Student: How does a small helical binder hold a surface where greasy methionines, valines and tyrosines lie among charged and polar side chains? It has to cover the former without stranding the latter. Our target is a nuclear transport factor 2 family protein from a Chitinophagaceae bacterium.

Target sequence: MNKSIAEFDAIRKTVDKYGEGISKGDIALLRSAFHPKAMMYGCHGESITMVEIEGLFSYVSAQESPLTTGEKHRYQITKMDLQGQVASVEVLQENCFGVHYVNYFQLLKIEGQWLIVSKAYDAVMTKESVQVTAQESKQVLAG

Starting minibinder, 72 residues: MEKEVREMIDDLEELLDNTDDDADEEDEEEQFEQLKAIHDALFPIKDKEIVRELRRKLKKLIVKFADKFLNN

In silico complex, binder last:
């Protein structure tokens, strides 16, 4: 079964575990999106990170969640390809702890479940994201 | 190193607090690049208390940058 609405929906549910896990600071939910052997590769300007996915969970757990701070973390799937039990997904992410990301996920269907096995990303800071972050910071202080 | 990030924060804060009439588009781009450099340098720091502290400082710089260059 190569492409079906049900398979696209299942992959979206896995991506939602990632996105909602971050938004709520729910590490168990976030972890459930990933295979335990998953790797993360990323760029923060000239800095490159290559770590086991536990590094993501540590990073997220070290910060106040968007749910707590009132920051509007948003994400959107912009590309999804699948073939058999393999999928590739592109996810744009806004205001994840003040940072915008472009994520490239690789997924495998393992024992009937779609799990992320690779997260490659580029961290992007723009003047637009700075302005949004500044606005939200002032709203929190006023509230 | 968090020491180096703290120095970057202090240096940029001094620049952002300078409201003299010489601020221009080149100053905006230079100070934005310094803001990005601080943001990127925070990512490898693993200590939860240090990261929390430095993220608060970065947020203060973000507000100052936006007030200085982006609220016109």
């Amino acid at each position: 079964m190569n492409k079906s609405i049900a398979e696209f929906d299942a992959i979206r549910k896995t991506v939602d575990k990632y996105g909602e896990g971050i938004s709520k600071g729910d590490i168990a939910l976030l972890r459930s999106a990933f295979h335990p052997k998953a790797m993360m590769y990323g760029c923060h300007g000239e800095s490159i990170t290559m770590v086991e996915i536990e590094g993501l969970f540590s990073y997220v757990s070290a910060q106040e969640s968007p749910l707590t701070t009132g920051e509007k973390h948003r994400y959107q799937i912009t590309k999804m390809d699948l073939q058999g039990q393999v999928a590739s997904v592109e996810v744009l992410q806004e205001n994840c702890f003040g940072v915008h990301y472009v994520n490239y996920f690789q997924l495998l269907k393992i024992e009937g479940q779609w799990l992320i096995v690779s997260k490659a990303y580029d961290a992007v800071m723009t003047k637009e994201s700075v302005q949004v972050t500044a606005q939200e910071s002032k709203q929190v202080l006023a509230g | 190193m968090e020491k180096e990030v703290r120095e970057m924060i202090d240096d940029l804060e001094e620049l952002l607090d300078n409201t003299d009439d010489d601020a221009d588009e080149e100053d905006e781009e230079e100070q934005f690049e310094q803001l990005k450099a601080i943001h990127d340098a925070l990512f490898p720091i693993k200590d939860k208390e240090i990261v929390r502290e430095l993220r608060r400082k970065l947020k203060k710089l973000i507000v100052k940058f936006a007030d200085k260059f982006l609220n016109n």

Tutor: All structures and binding outcomes here come from computation, not experiment. The binder meets the target through its second and third helices. Each candidate is compared with the parent sequence, the best design so far.

Student: Take F32H/K59L/I62Y. Binder F32 lies against target M125, T126 and K127, K59 forms a salt bridge with target E71, and I62 touches target V130, T133 and A134.

Tutor: Computed binding holds level, so the parent sequence stays. The pose shifts: H32 hydrogen-bonds to the target's M125 backbone, L59 meets target S137 and L141, and Y62 adds target M125. These gains may just offset losses such as the salt bridge.

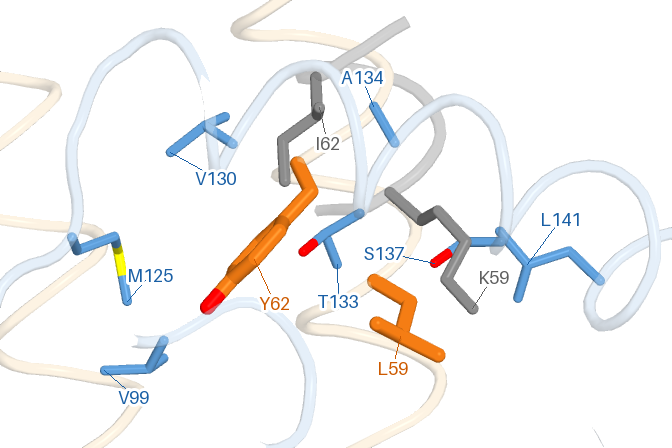
I62Y and K59L near target M125, V130, S137 and L141, with old side chains gray, new ones orange and target residues blue. Only one of the repeated predictions is pictured each time, with dashes for its possible hydrogen bonds; only those that persist from model to model count as bonds in the text.

Student: What about F32M/F43W? Binder F32 has those same neighbors, and F43 rests on target H44 and T49.

Tutor: Predicted affinity is about the same, and neither mutation is kept. M32 covers target M125, T126 and V130, while W43 meets target H44 and Y59. Both remain large and hydrophobic, which probably makes them workable substitutes.

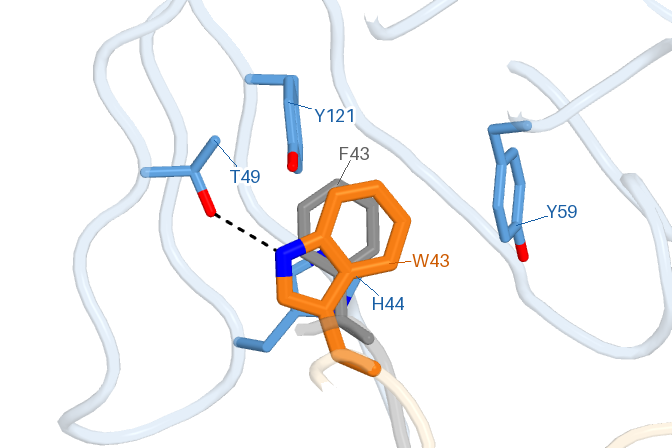
F43W with target H44, T49, Y59 and Y121.

Student: And H39I/R55M/K59H? Binder H39 touches target V99 and M125, R55 hydrogen-bonds to target Q63 and the F97 backbone, and K59 pairs with target E71.

Tutor: Computed binding goes down sharply, and no reliable complex emerges. Lost polar interactions could be responsible, but no single mutation can be blamed.

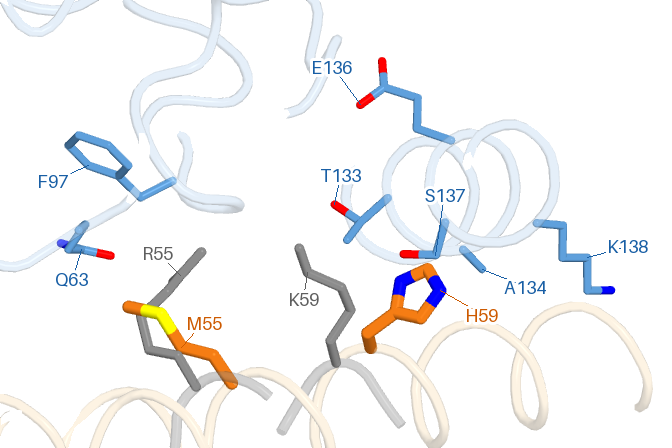
R55M and K59H laid onto the parent pose, near target Q63, F97 and S137.

Student: Consider F32Y/F43V, at the phenylalanines facing target M125 and H44, respectively.

Tutor: This is predicted to impair binding severely, leaving the pose uncertain. Valine may be too small at 43, or the added hydroxyl unwelcome at 32.

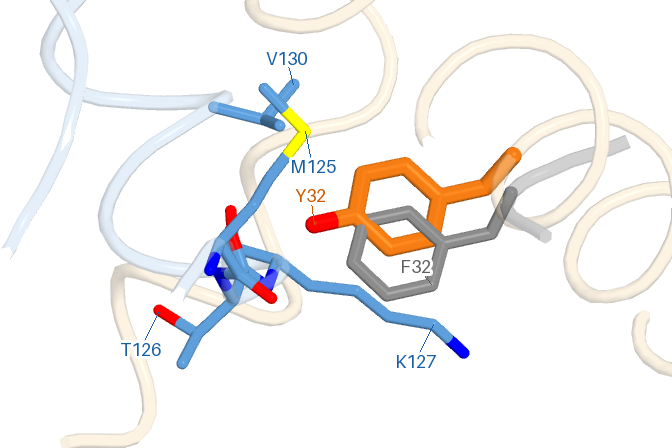
F32Y laid onto the parent pose, beside target M125, T126, K127 and V130.

Student: How does K36G/D40L/L70N fare? Binder K36 touches target M125, and D40 touches target H44. L70 contacts target K127, V130 and Q131.

Tutor: Predicted affinity rises, making this the parent sequence. In a shifted pose, L40 nestles among target C43, H44, S47, T49 and Y121, and binder H39 gains target Y59 and Y101. G36 only grazes the target, and N70 has no lasting partner. Removing a carboxylate from that largely uncharged patch may help, though the mutations share the credit.

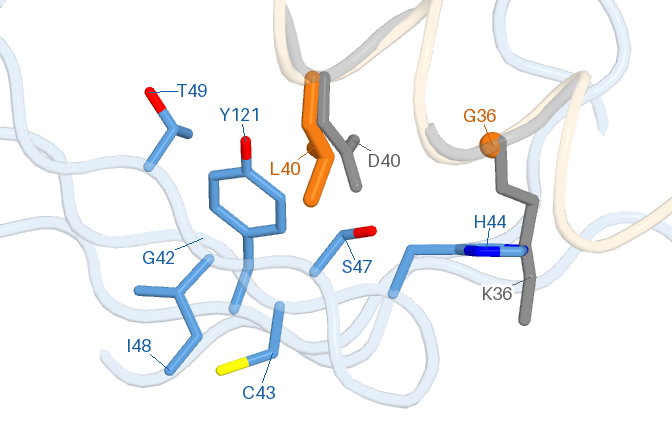
D40L and K36G, the old binder laid onto the new pose, near target C43, H44, T49 and Y121.

Student: What of K46L/K48P? Binder K46, in a loop, has no stable partner, and K48 just brushes target S58.

Tutor: It underperforms badly in silico. L46 reaches target S58 and P48 grazes target A62, but binder H39 loses target Y59 and Y101. Proline restricts the backbone and might reposition the third helix.

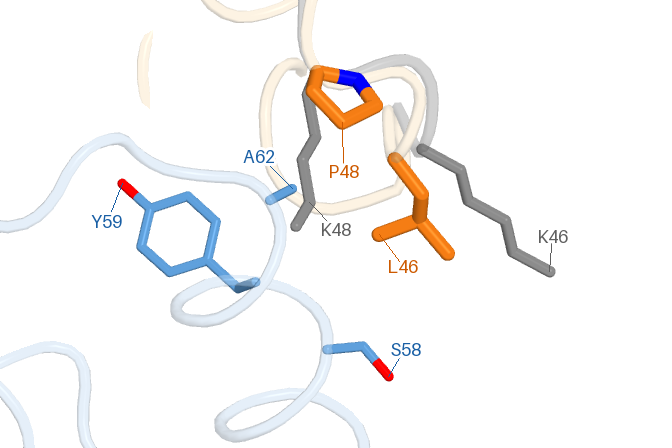
K46L and K48P, the old binder laid onto the new pose, near target S58, Y59 and A62.

Student: Then L40G/K48P? Binder L40 fills the patch around target H44 and Y121, while K48 skims target S58.

Tutor: Computed binding goes down. G40 trades the leucine's packing for a backbone hydrogen bond to target T49, and P48 makes no consistent contact. Proline at 48 recurs in a weaker candidate, so glycine need not be the cause.

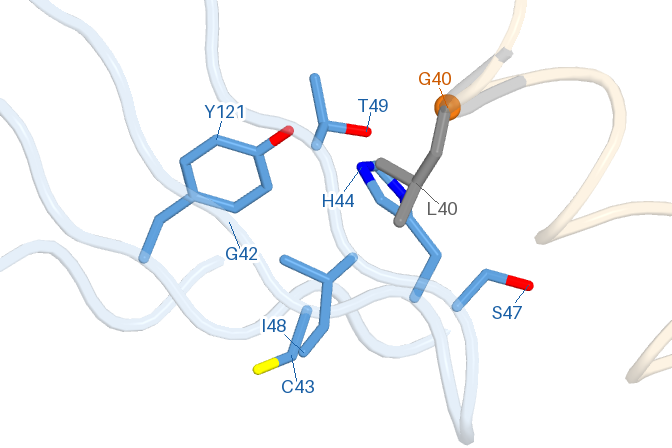
L40G with target C43, H44, S47, T49 and Y121.

Student: Try L40E/I62L/V63F. Besides L40 in its patch, binder I62 touches target V130, and V63 touches target A134 and K138.

Tutor: Predicted affinity falls steeply. Yet E40 hydrogen-bonds to target H44, T49 and Y121, L62 keeps target V130, and F63 adds target S137 and L141. Those bonds may not repay the cost of stripping water from a carboxylate, although the other mutations could contribute.

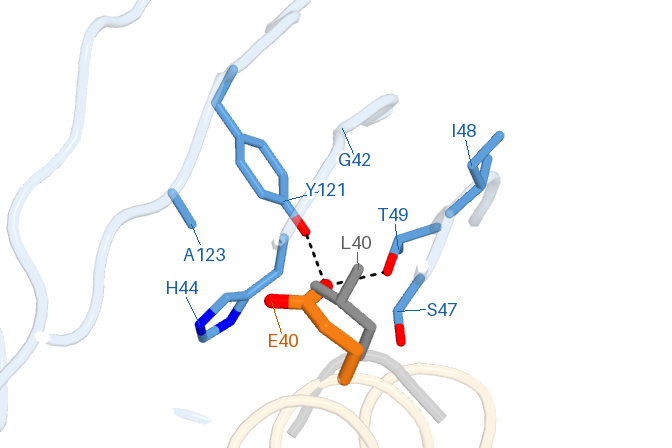
L40E with target H44, S47, T49 and Y121.

Student: How about F32Y/R55Q/A66G? Binder F32 spans target M125, T126, K127 and V130. R55 lies along target Y59, A62 and Q63, and A66 meets target V130 and Q131.

Tutor: It underperforms in silico. Y32 gains a backbone hydrogen bond to target H44 but leaves target M125. Q55 bonds to target Y59 and the F97 backbone, while G66 makes only glancing contact. Thinner hydrophobic packing, or a helix loosened by glycine, could explain it.

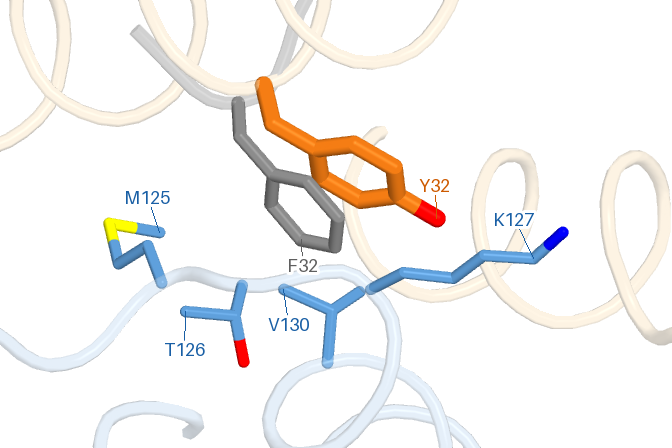
F32Y with target M125, T126, K127 and V130.

Student: And F32Y/R52L/D67N? Binder F32 sits as before, R52 grazes target A62, and D67 forms a salt bridge with target K138.

Tutor: Computed binding drops a long way. Y32 retains only target K127 and V130, L52 settles on target A62, and N67 reduces the salt bridge to a hydrogen bond. Every F32Y candidate so far does worse, which casts suspicion on tyrosine without isolating it.

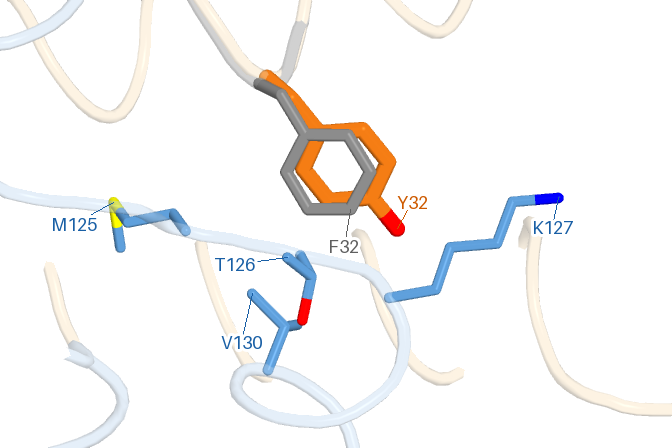
F32Y beside target M125, T126, K127 and V130.

Student: What happens with E33K/P44W? Binder E33 lightly touches target H44, G45 and E46, and P44 rests on target V51.

Tutor: Predicted affinity hardly moves, so the parent sequence stands. W44 spreads over target T49, M50 and V51 and bonds to the I48 backbone, while K33 stays peripheral. Losses elsewhere, such as binder I62 leaving target V130, may cancel the gain.

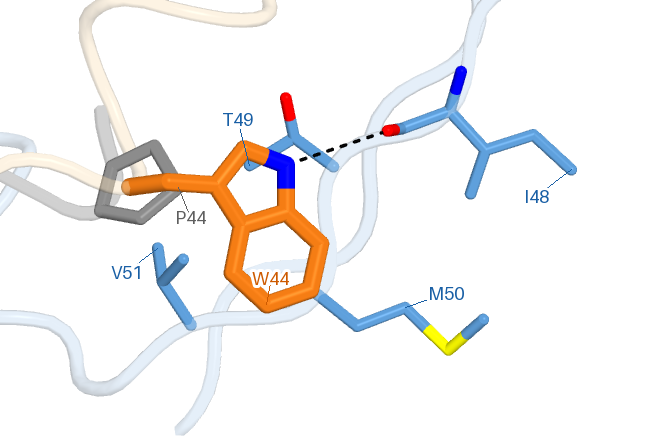
P44W with target I48, T49, M50 and V51.

Student: Consider G36K/L40G/P44A. Binder G36 skims target H44 and M125, L40 occupies its patch, and P44 touches target V51.

Tutor: This is predicted to improve binding and becomes the parent sequence. K36 leans on target H44, G40 again bonds through its backbone to target T49, and A44 grazes target V51. So leucine is dispensable at 40. Glycine may allow a close approach, while replacing G36 and P44 may steady the helix.

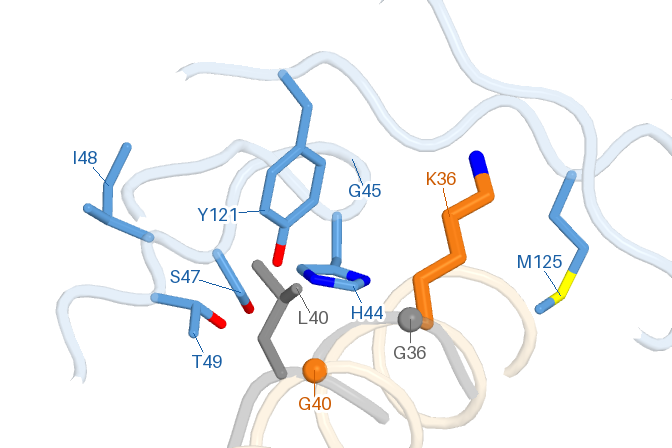
L40G and G36K with target H44, T49, Y121 and M125.

Student: What about F43A/R55Y/F65Q? Binder F43 now sits among target M40, H44, L56 and Y59. R55 bonds to target Q63 and the F97 backbone, and F65 covers target V130.

Tutor: Computed binding goes down heavily. Y55 preserves those hydrogen bonds, but A43 and Q65 scarcely reach the target. Lost aromatic packing is the likeliest cause, in keeping with the F43V candidate.

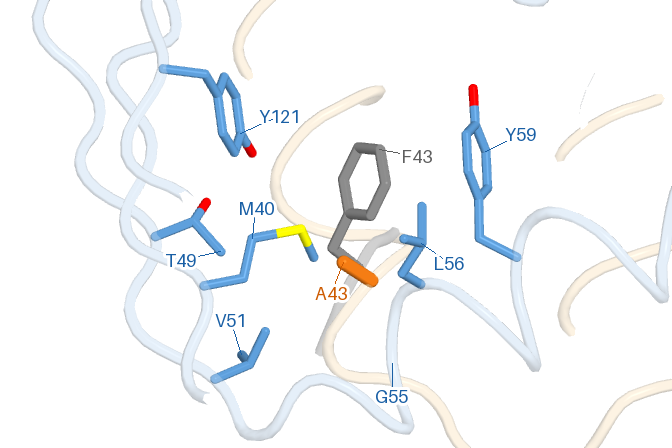
F43A with target M40, T49, L56 and Y59.

Student: And D20P/R55D? Binder D20 is in a loop with no regular target contact, and R55 engages target Q63 and F97.

Tutor: It outperforms in silico and takes over as the parent sequence. D55 keeps only a hydrogen bond to target Q63, P20 stays off the interface, and binder R56 gains target L141. The contacts do not really explain the result, though proline might stiffen the loop.

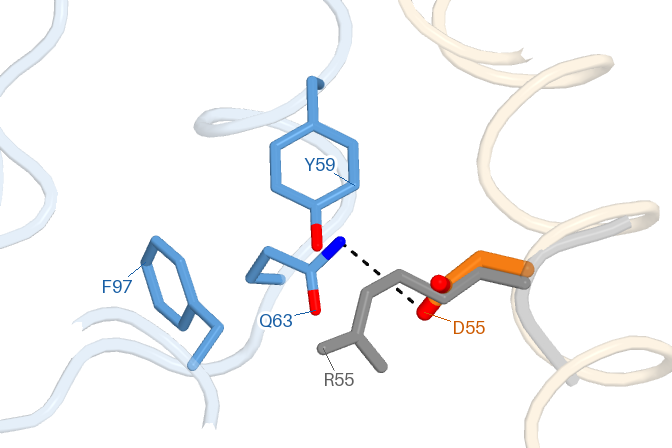
R55D with target Y59, Q63 and F97.

Student: Take F32L/H39L/K46L. Binder F32 covers the target's M125 patch. H39 hydrogen-bonds to target H44 and Y59, and K46 now forms a salt bridge with target E52.

Tutor: Predicted affinity falls drastically, with no trustworthy pose. Leucine side chains can supply neither the hydrogen bonds nor the charge, a plausible reason given the earlier H39I and K46L candidates.

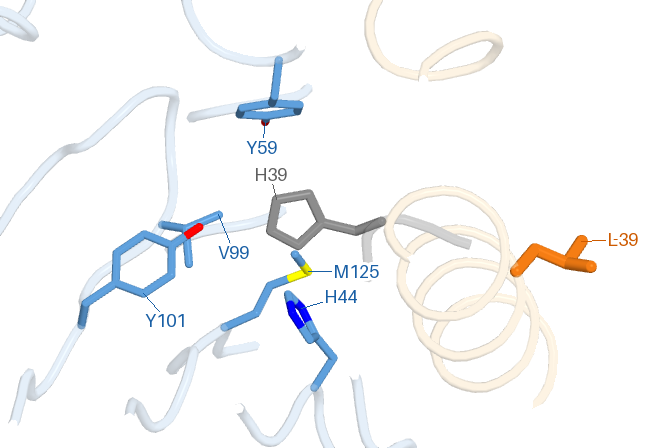
H39L laid onto the parent pose, among target H44, Y59, V99 and M125.

Student: How does E29D/V51D/I62D do? Binder E29 pairs with target K127, V51 touches target S58, Y59 and A62, and I62 touches target T133 and A134.

Tutor: It is predicted to impair binding greatly, and no dependable complex forms. The aspartates at 51 and 62 would press charge against uncharged surfaces, probably at a high cost.

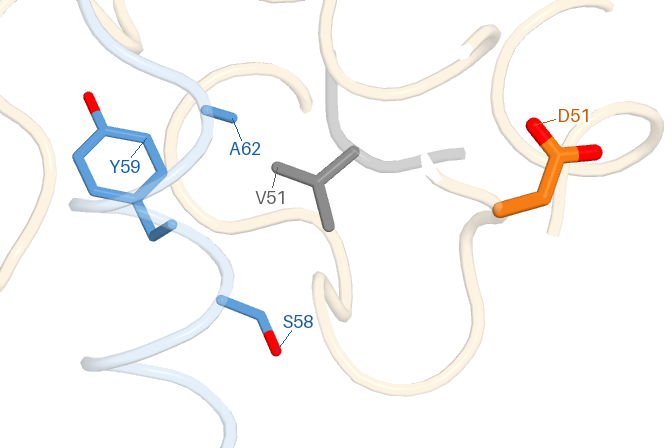
V51D laid onto the parent pose, near target S58, Y59 and A62.

Student: Which design comes out best overall?

Tutor: The D20P/R55D candidate, which differs from the start by D20P/D40G/P44A/R55D/L70N. Its predicted binding is far better than the start's, and its interface is modelled with confidence.

Final sequence: MEKEVREMIDDLEELLDNTPDDADEEDEEEQFEQLKAIHGALFAIKDKEIVRELDRKLKKLIVKFADKFNNN

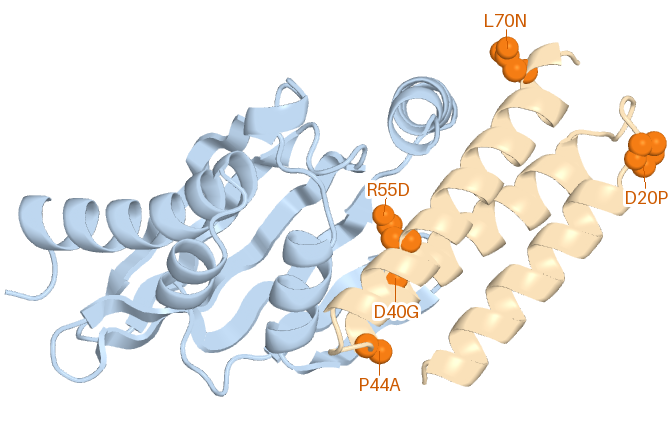
The whole final complex, target pale blue and binder pale orange, with side chains that differ from the start as orange spheres.

Student: So what does this target want from a binder?

Tutor: The predictions favor large hydrophobic side chains at binder 32, over target M125 and V130, and at 43, beside target M40 and Y59. Phenylalanine suits both, and methionine at 32 with tryptophan at 43 is tolerated. They favor histidine at 39, which both packs and hydrogen-bonds, and glycine or leucine at 40, depending on its neighbors. Binder V51, I62, V63 and F65 supply further nonpolar contact. Around that core, binder E28 and E29 pair with target K127, K46 with target E52, and D67 with target K138, while D55 bonds to target Q63.

The predictions lean against tyrosine at 32, aliphatic residues at 39, small residues at 43, leucine at 46, proline at 48, and carboxylates at 40, 51 or 62. Since these mutations always come in groups, each preference remains an inference.